Mutations in a nanobody against a GIY-YIG domain-containing protein

Target, a GIY-YIG domain-containing protein: MFIVYAIYNQKHGKMYIGQTSNLEERLRLHQEHVFQGYTSQFDGEWILIYSERALTRRSAIEREKQLKSYRGREFVKTHIPR

Starting nanobody, numbered sequentially along the chain: EVQLLESGGGLVQPGGSLRLSCAASGFLFRRYFMSWVRQAPGKGPEWVSGITNVQGEEYYADSVKGRFTISRDNSKNTLYLQMNSLRAEDTAVYYCARVTITPGGLRLDYRGQGTLVTVSS

Co-folded model of the target and the binder:
């Protein structure tokens, strides 16, 4: 299962759209950072503004491409908090 | 300042149950995926479970599937872990962790001080 997402950096006014596969393994691989006191807070004023589930890799890739289009980015911008 | 406070740990017999809670503050809880991580004495950390902010999809390590249930209540800014059928190998300090997504990838960026679960006869 896949998550298609948009994140927003309020400090820099930047938006990124991506997808993640194998979320379970990714969480497992990155756990050690939290025990080392690592934080991305300063460059990572990134907040999750939009996400949706995709059942297959193909649909996640297709949806990511849609959200990266002009109309897709306009849609995602409506989710920026204010 | 991000704060995560775990509670609900204790001593329990094998086969018993415990429910852990994690009170979150200092961030928009509903906008983050959340996770439970544990560390047994003398071992490295082990990811236990995760939950998305989208539809609340639940993920589990193979070692806890069918026995543990992760949940969240966004109105109370609280994450939960229901632990059933506990075994001695579940003995560990359990930490609530926030998951953040950056252009560089997915990370667990904050954790609490943990709550000790001891499973012993």
């Amino acid at each position: 299962m896949f998550i298609v997402y948009a994140i927003y950096n309020q400090k820099h006014g930047k938006m990124y759209i991506g997808q993640t596969s194998n979320l379970e393994e990714r969480l497992r691989l990155h756990q050690e950072h939290v025990f080392q006191g690592y934080t991305s807070q300063f460059d990572g004023e990134w907040i999750l503004i939009y996400s949706e589930r995709a059942l297959t890799r193909r649909s996640a890739i297709e949806r990511e491409k849609q959200l990266k289009s002009y109309r897709g980015r306009e849609f995602v911008k409506t989710h920026i908090p204010r | 300042e991000v704060q995560l406070l775990e509670s609900g740990g204790g001593l329990v017999q094998p086969g018993g149950s415990l429910r852990l809670s994690c009170a979150a503050s200092g961030f928009l809880f509903r906008r983050y995926f959340m996770s439970w991580v544990r560390q047994a004495p003398g071992k490295g950390p082990e990811w236990v479970s995760g939950i998305t902010n989208v539809q609340g999809e639940e993920y589990y390590a193979d070692s806890v599937k069918g026995r543990f249930t992760i949940s969240r209540d966004n109105s109370k800014n609280t994450l939960y872990l229901q632990m059933n059928s506990l075994r001695a190998e579940d003995t560990a300090v359990y930490y609530c962790a926030r998951v953040t997504i950056t252009p560089g990838g997915l990370r667990l960026d904050y954790r609490g001080q943990g709550t000790l679960v001891t499973v012993s006869s």

Every structure and binding outcome here was computed, and none was measured.

1. R31H won on predicted affinity against the starting design and became the running best. In CDR1, arginine had hydrogen-bonded to the backbone of target strand residue L48. Histidine kept that bond, added a backbone-to-backbone one with the same residue and rested against target P81. Binder Y32 also gained contact with target I47, while binder Y59 left target E24. The compact ring may have let the loop settle closer to the strand.

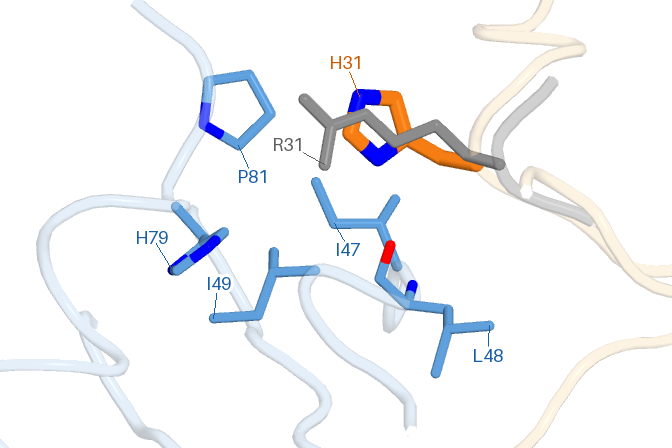
R31H near target I47, L48, I49, H79 and P81, with the old side chain gray, the new one orange and target residues blue. Here and below, any dashes link polar atoms that lie close in one sampled model; the text follows the consensus of the predictions, so the two can differ.

2. The E57D/D109E candidate bound less favorably than the running best in the modelled complex. In CDR2, D57 kept the salt bridge to target R53 and met target M1, while CDR3 position 109 only grazed the target with either acid. Framework contacts with target Q31, V34 and F35 were lost, though neither mutation could be blamed individually.

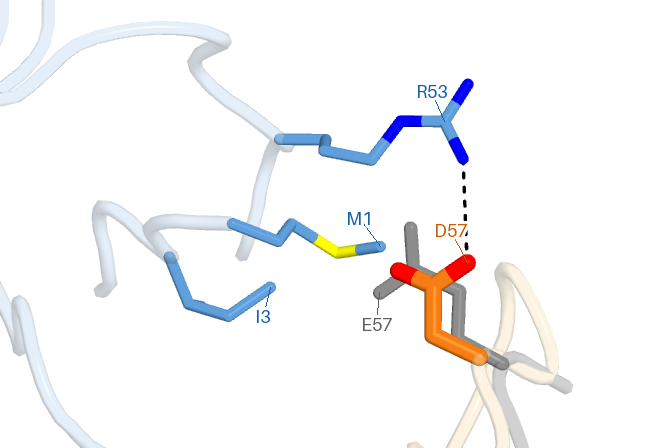
E57D beside target M1, I3 and R53.

3. Y32M was predicted to be strongly detrimental to binding. The CDR1 tyrosine had hydrogen-bonded to target E45 and lain against target I47, and the mutant could not be placed reliably. Methionine has neither a hydroxyl nor a rigid ring, and either loss may have mattered.

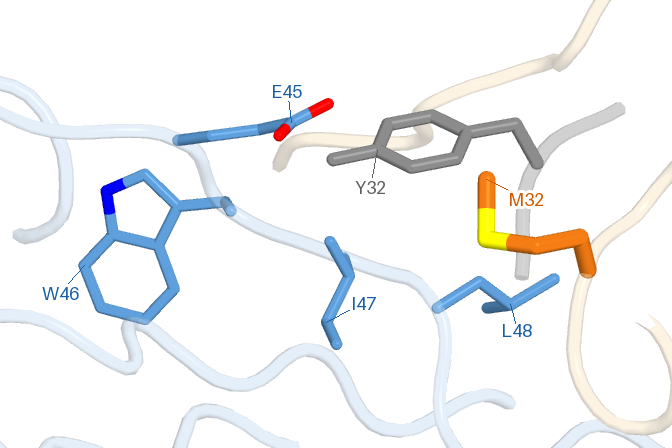
Y32M beside target E45, W46, I47 and L48.

4. Y59R/L106K looked like a far worse binder than the running best in the prediction. Binder Y59 had covered target M1 and L23, and CDR3 residue L106 had touched target L27. No dependable arrangement emerged for the candidate. Positive charges plausibly suited these nonpolar patches poorly, but the two effects were not separated.

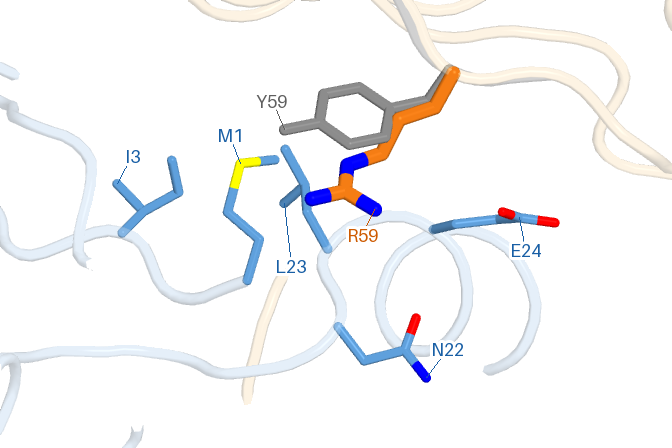
Y59R, laid onto the earlier design's pose, with target M1, I3, N22, L23 and E24.

5. Following P103I, predicted binding was sharply reduced. The CDR3 proline had nestled against target I7, Y16 and W46, whereas the mutant's position on the target was uncertain. Isoleucine is also nonpolar, which suggested that the site depended on proline's shape or its restraint of the backbone.

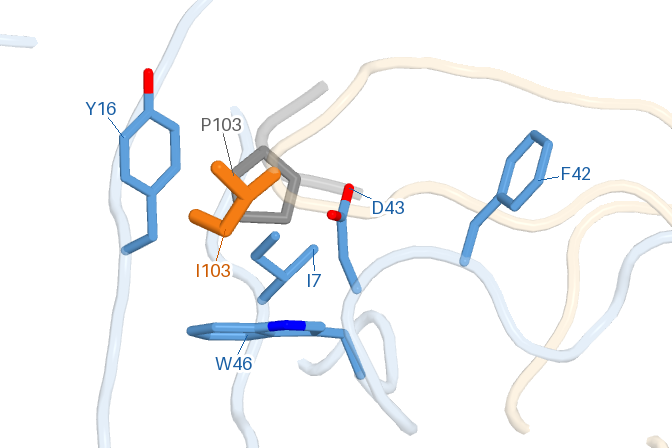
P103I with target I7, Y16, F42, D43 and W46.

6. The computed consequence of Y110W was weakened binding. This CDR3 tyrosine had only brushed target V34, and the tryptophan candidate gave no trustworthy structure of the complex. So marginal a contact did not explain the loss.

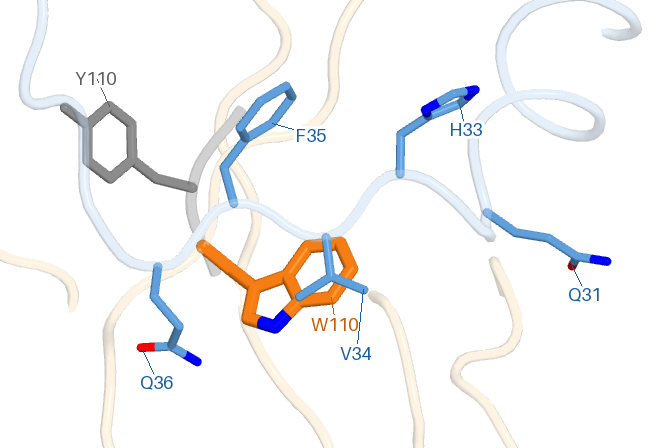
Y110W near target Q31, H33, V34, F35 and Q36.

7. Against the running best, R98K/R107L lost on predicted affinity. In CDR3, R98 had formed a salt bridge with target E45, while R107 had skimmed target Y38 and Q41. The new contacts could not be assigned with confidence. The shorter lysine may have made a poorer bridge despite keeping the charge, though R107L could also have been responsible.

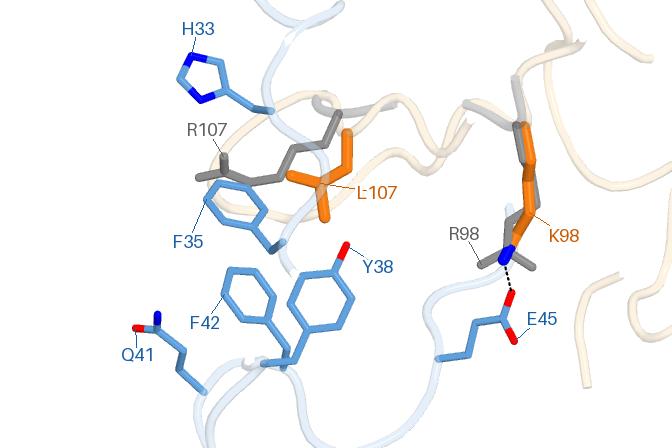
R98K/R107L with target H33, F35, Y38, Q41, F42 and E45.

8. In the modelled complex, Y32A/Y59F bound less favorably than the running best. Binder A32 gave up tyrosine's contacts with target E45 and I47, while F59 retained target M1 and L23 and added E24. The nanobody shifted, gaining some contacts but losing backbone bonds to target L48 and Q31. Together with Y32M, this pointed to the missing Y32 as the likelier cause.

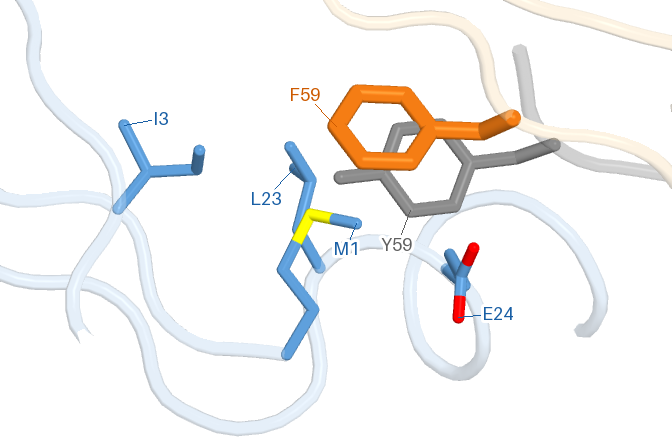
Y59F beside target M1, I3, L23 and E24.

9. I101F/L106I was predicted to be beneficial, and both mutations were carried forward. In CDR3, position 101 kept target Y5 and traded target I7 for L48, while position 106 moved from target L27 to T20 and L23. Binder F33 gained target I3 and S51, and binder Q39 reached target F35, although H31 and Y32 in CDR1 lost some contacts. The pair may have filled the nonpolar surface between the target's strands and helix more completely.

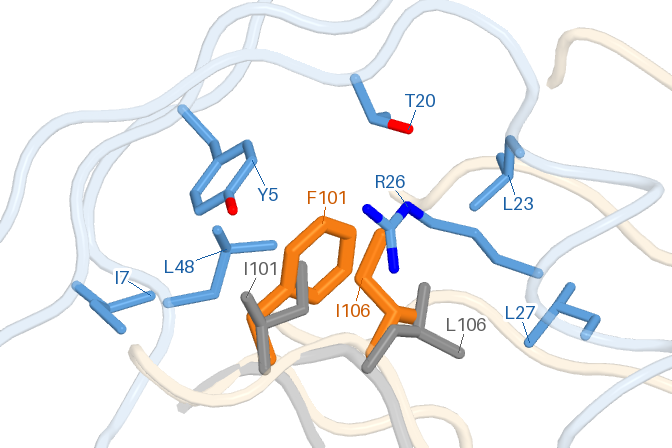
I101F/L106I with target Y5, I7, T20, L23, R26, L27 and L48.

10. E57I looked like a better binder in the model and became the running best. Glutamate had leaned on target R53 and formed a salt bridge with it. Isoleucine gave up the bridge but stayed against that arginine and added target M1. Nonpolar packing seemed worth more here than the charge pair, perhaps because water competes for charged groups.

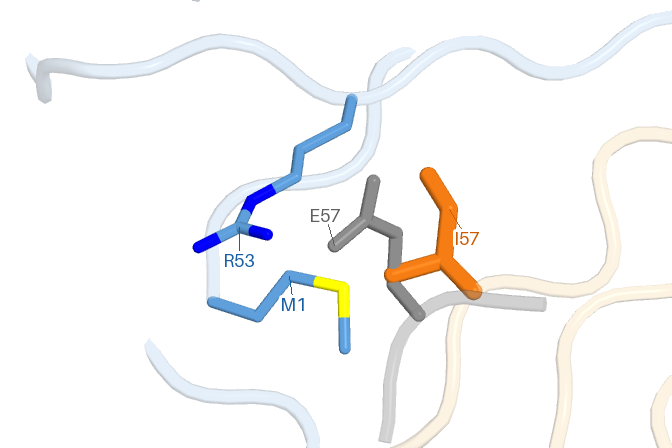
E57I beside target M1 and R53.

11. Following G104S, computed binding was essentially unaltered, and glycine was retained. This CDR3 position had held no consistent contact, and serine merely grazed target F42. The small side chain appeared to fit without adding anything useful.

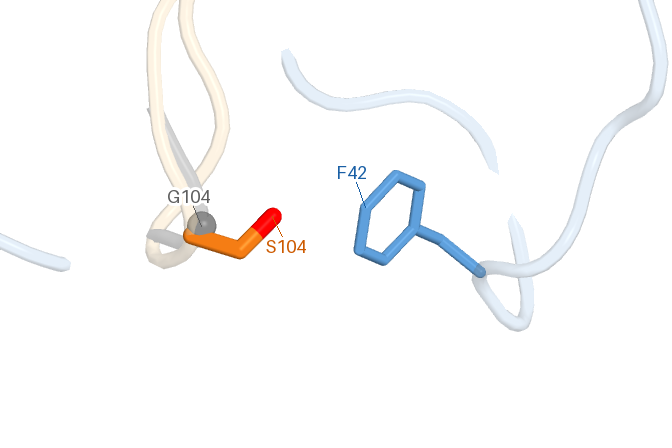
G104S near target F42.

12. N53Y resulted in weaker predicted binding. The CDR2 asparagine had hydrogen-bonded to target S51. Tyrosine bonded to that residue's backbone and lay against target L48, while binder Q39 lost target F35. The added packing brought no net benefit, possibly because a small polar side chain fitted better beside this strand.

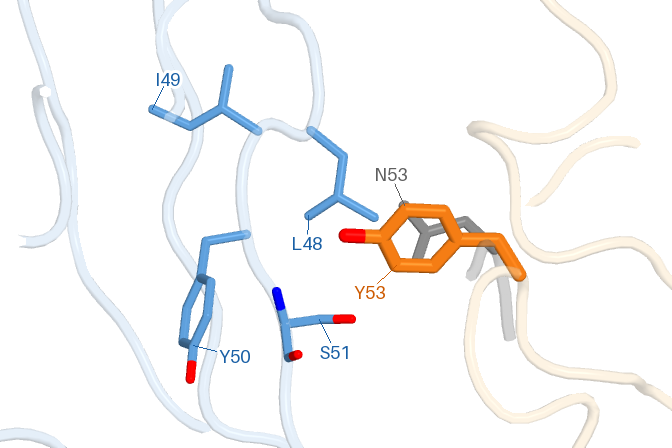
N53Y with target L48, I49, Y50 and S51.

13. F101L lost to the running best on predicted affinity. Leucine kept target Y5 but no longer reached target L48, and new contacts from binder H31 and N53 to that strand did not compensate. This single change suggested that the broad aromatic ring helped by spanning the two target residues.

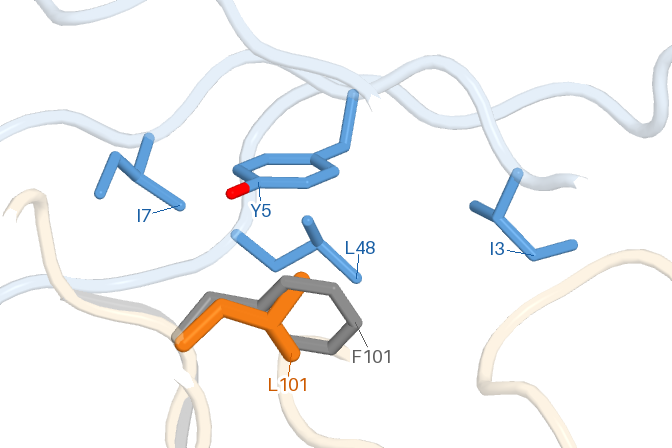
F101L with target I3, Y5, I7 and L48.

14. In the modelled complex, L108M bound about as favorably as the running best and was not kept. Both side chains at this CDR3 position touched target L27, with methionine exchanging target V34 for Q31. The helical surface seemed to accept either of these similarly sized nonpolar residues.

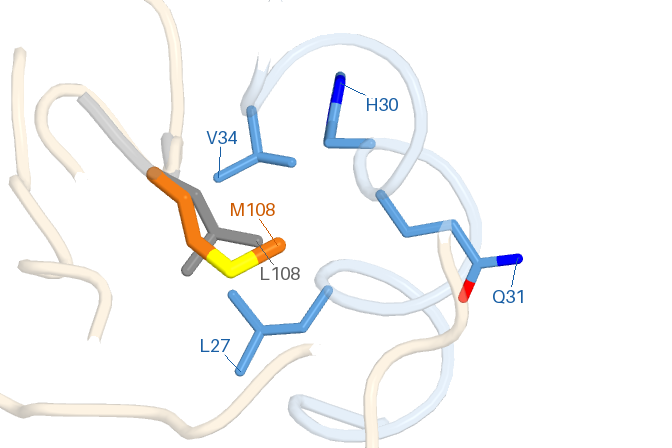
L108M with target L27, H30, Q31 and V34.

15. F101G was computed to be severely detrimental to binding. It removed the ring that had bridged target Y5 and L48, and no reliable binding geometry remained. Glycine probably left a cavity and loosened CDR3, consistent with the smaller loss when leucine preserved part of the packing.

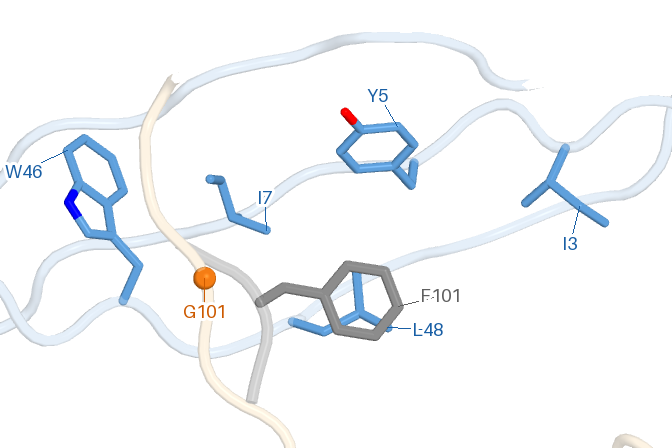
F101G with target I3, Y5, I7, W46 and L48.

16. G105D looked like a better binder in the prediction and was carried forward. The CDR3 glycine had made no stable contact, and aspartate came only into glancing contact with target R26. Binder H31 regained its backbone-to-backbone bond with target L48 and met I47, and binder F101 added target I7, while binder R111 lost a bond to the backbone of target V34. Attraction to the arginine or a change in loop shape may have helped, but the faint direct contact left the cause open.

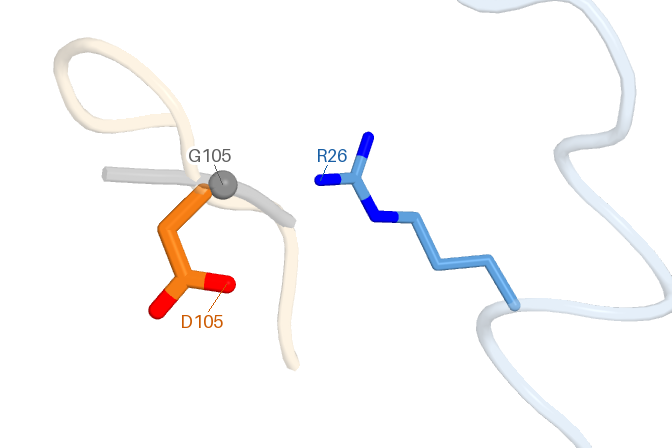
G105D near target R26.

17. Following T102I/D109F, predicted binding was greatly reduced. In CDR3, T102 had sat against target F42 and W46, and D109 against target Y38. The candidate could not be positioned with any certainty. Larger nonpolar side chains may have crowded these aromatic neighbors or distorted the loop, though neither mutation was tested alone.

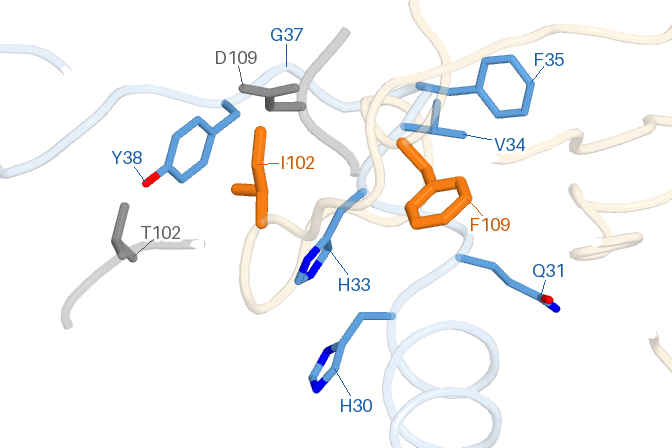
T102I/D109F, laid onto the earlier design's pose, with target H30, Q31, H33, V34, F35, G37 and Y38.

The overall best was candidate 16, carrying R31H/E57I/I101F/G105D/L106I. Its predicted binding was far better than that of the starting design, and its interface was modelled with confidence.

Final sequence: EVQLLESGGGLVQPGGSLRLSCAASGFLFRHYFMSWVRQAPGKGPEWVSGITNVQGIEYYADSVKGRFTISRDNSKNTLYLQMNSLRAEDTAVYYCARVTFTPGDIRLDYRGQGTLVTVSS

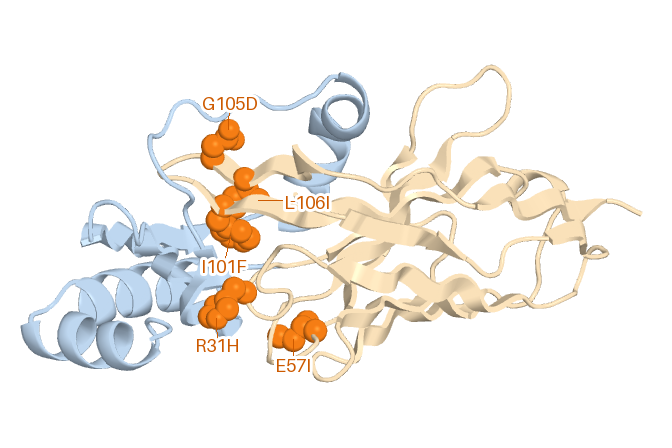
The whole final complex, with the target pale blue, the binder pale orange and side chains that differ from the start as orange spheres.

The predictions favored a binder that covered the target's nonpolar strand and helix surfaces with closely fitting side chains. In CDR3, that meant an aromatic F101 against target Y5, I7 and L48, and proline at 103 against target I7, Y16, F42 and W46. Nonpolar residues suited binder positions 106 and 108, with leucine and methionine about equal at 108. Aspartate was preferred to glycine at binder position 105, near target R26.

In the other loops, the predictions favored H31 along target L48, Y32 at target E45 and I47, a small polar N53 at target S51, and isoleucine over an acid at 57. Binder F33 and Y59 packed around target L23, while framework residues including P45, W47 and Y95 covered the target's helical surface from E24 to F35, although none of these was mutated alone.

The predictions disfavored shrinking binder F101, replacing Y32 or P103, and enlarging N53 or Y110. On the evidence of paired mutations only, they also argued against positive charges at binder positions 59 and 106, bulkier nonpolar residues at 102 and 109, and replacing the arginines at 98 and 107.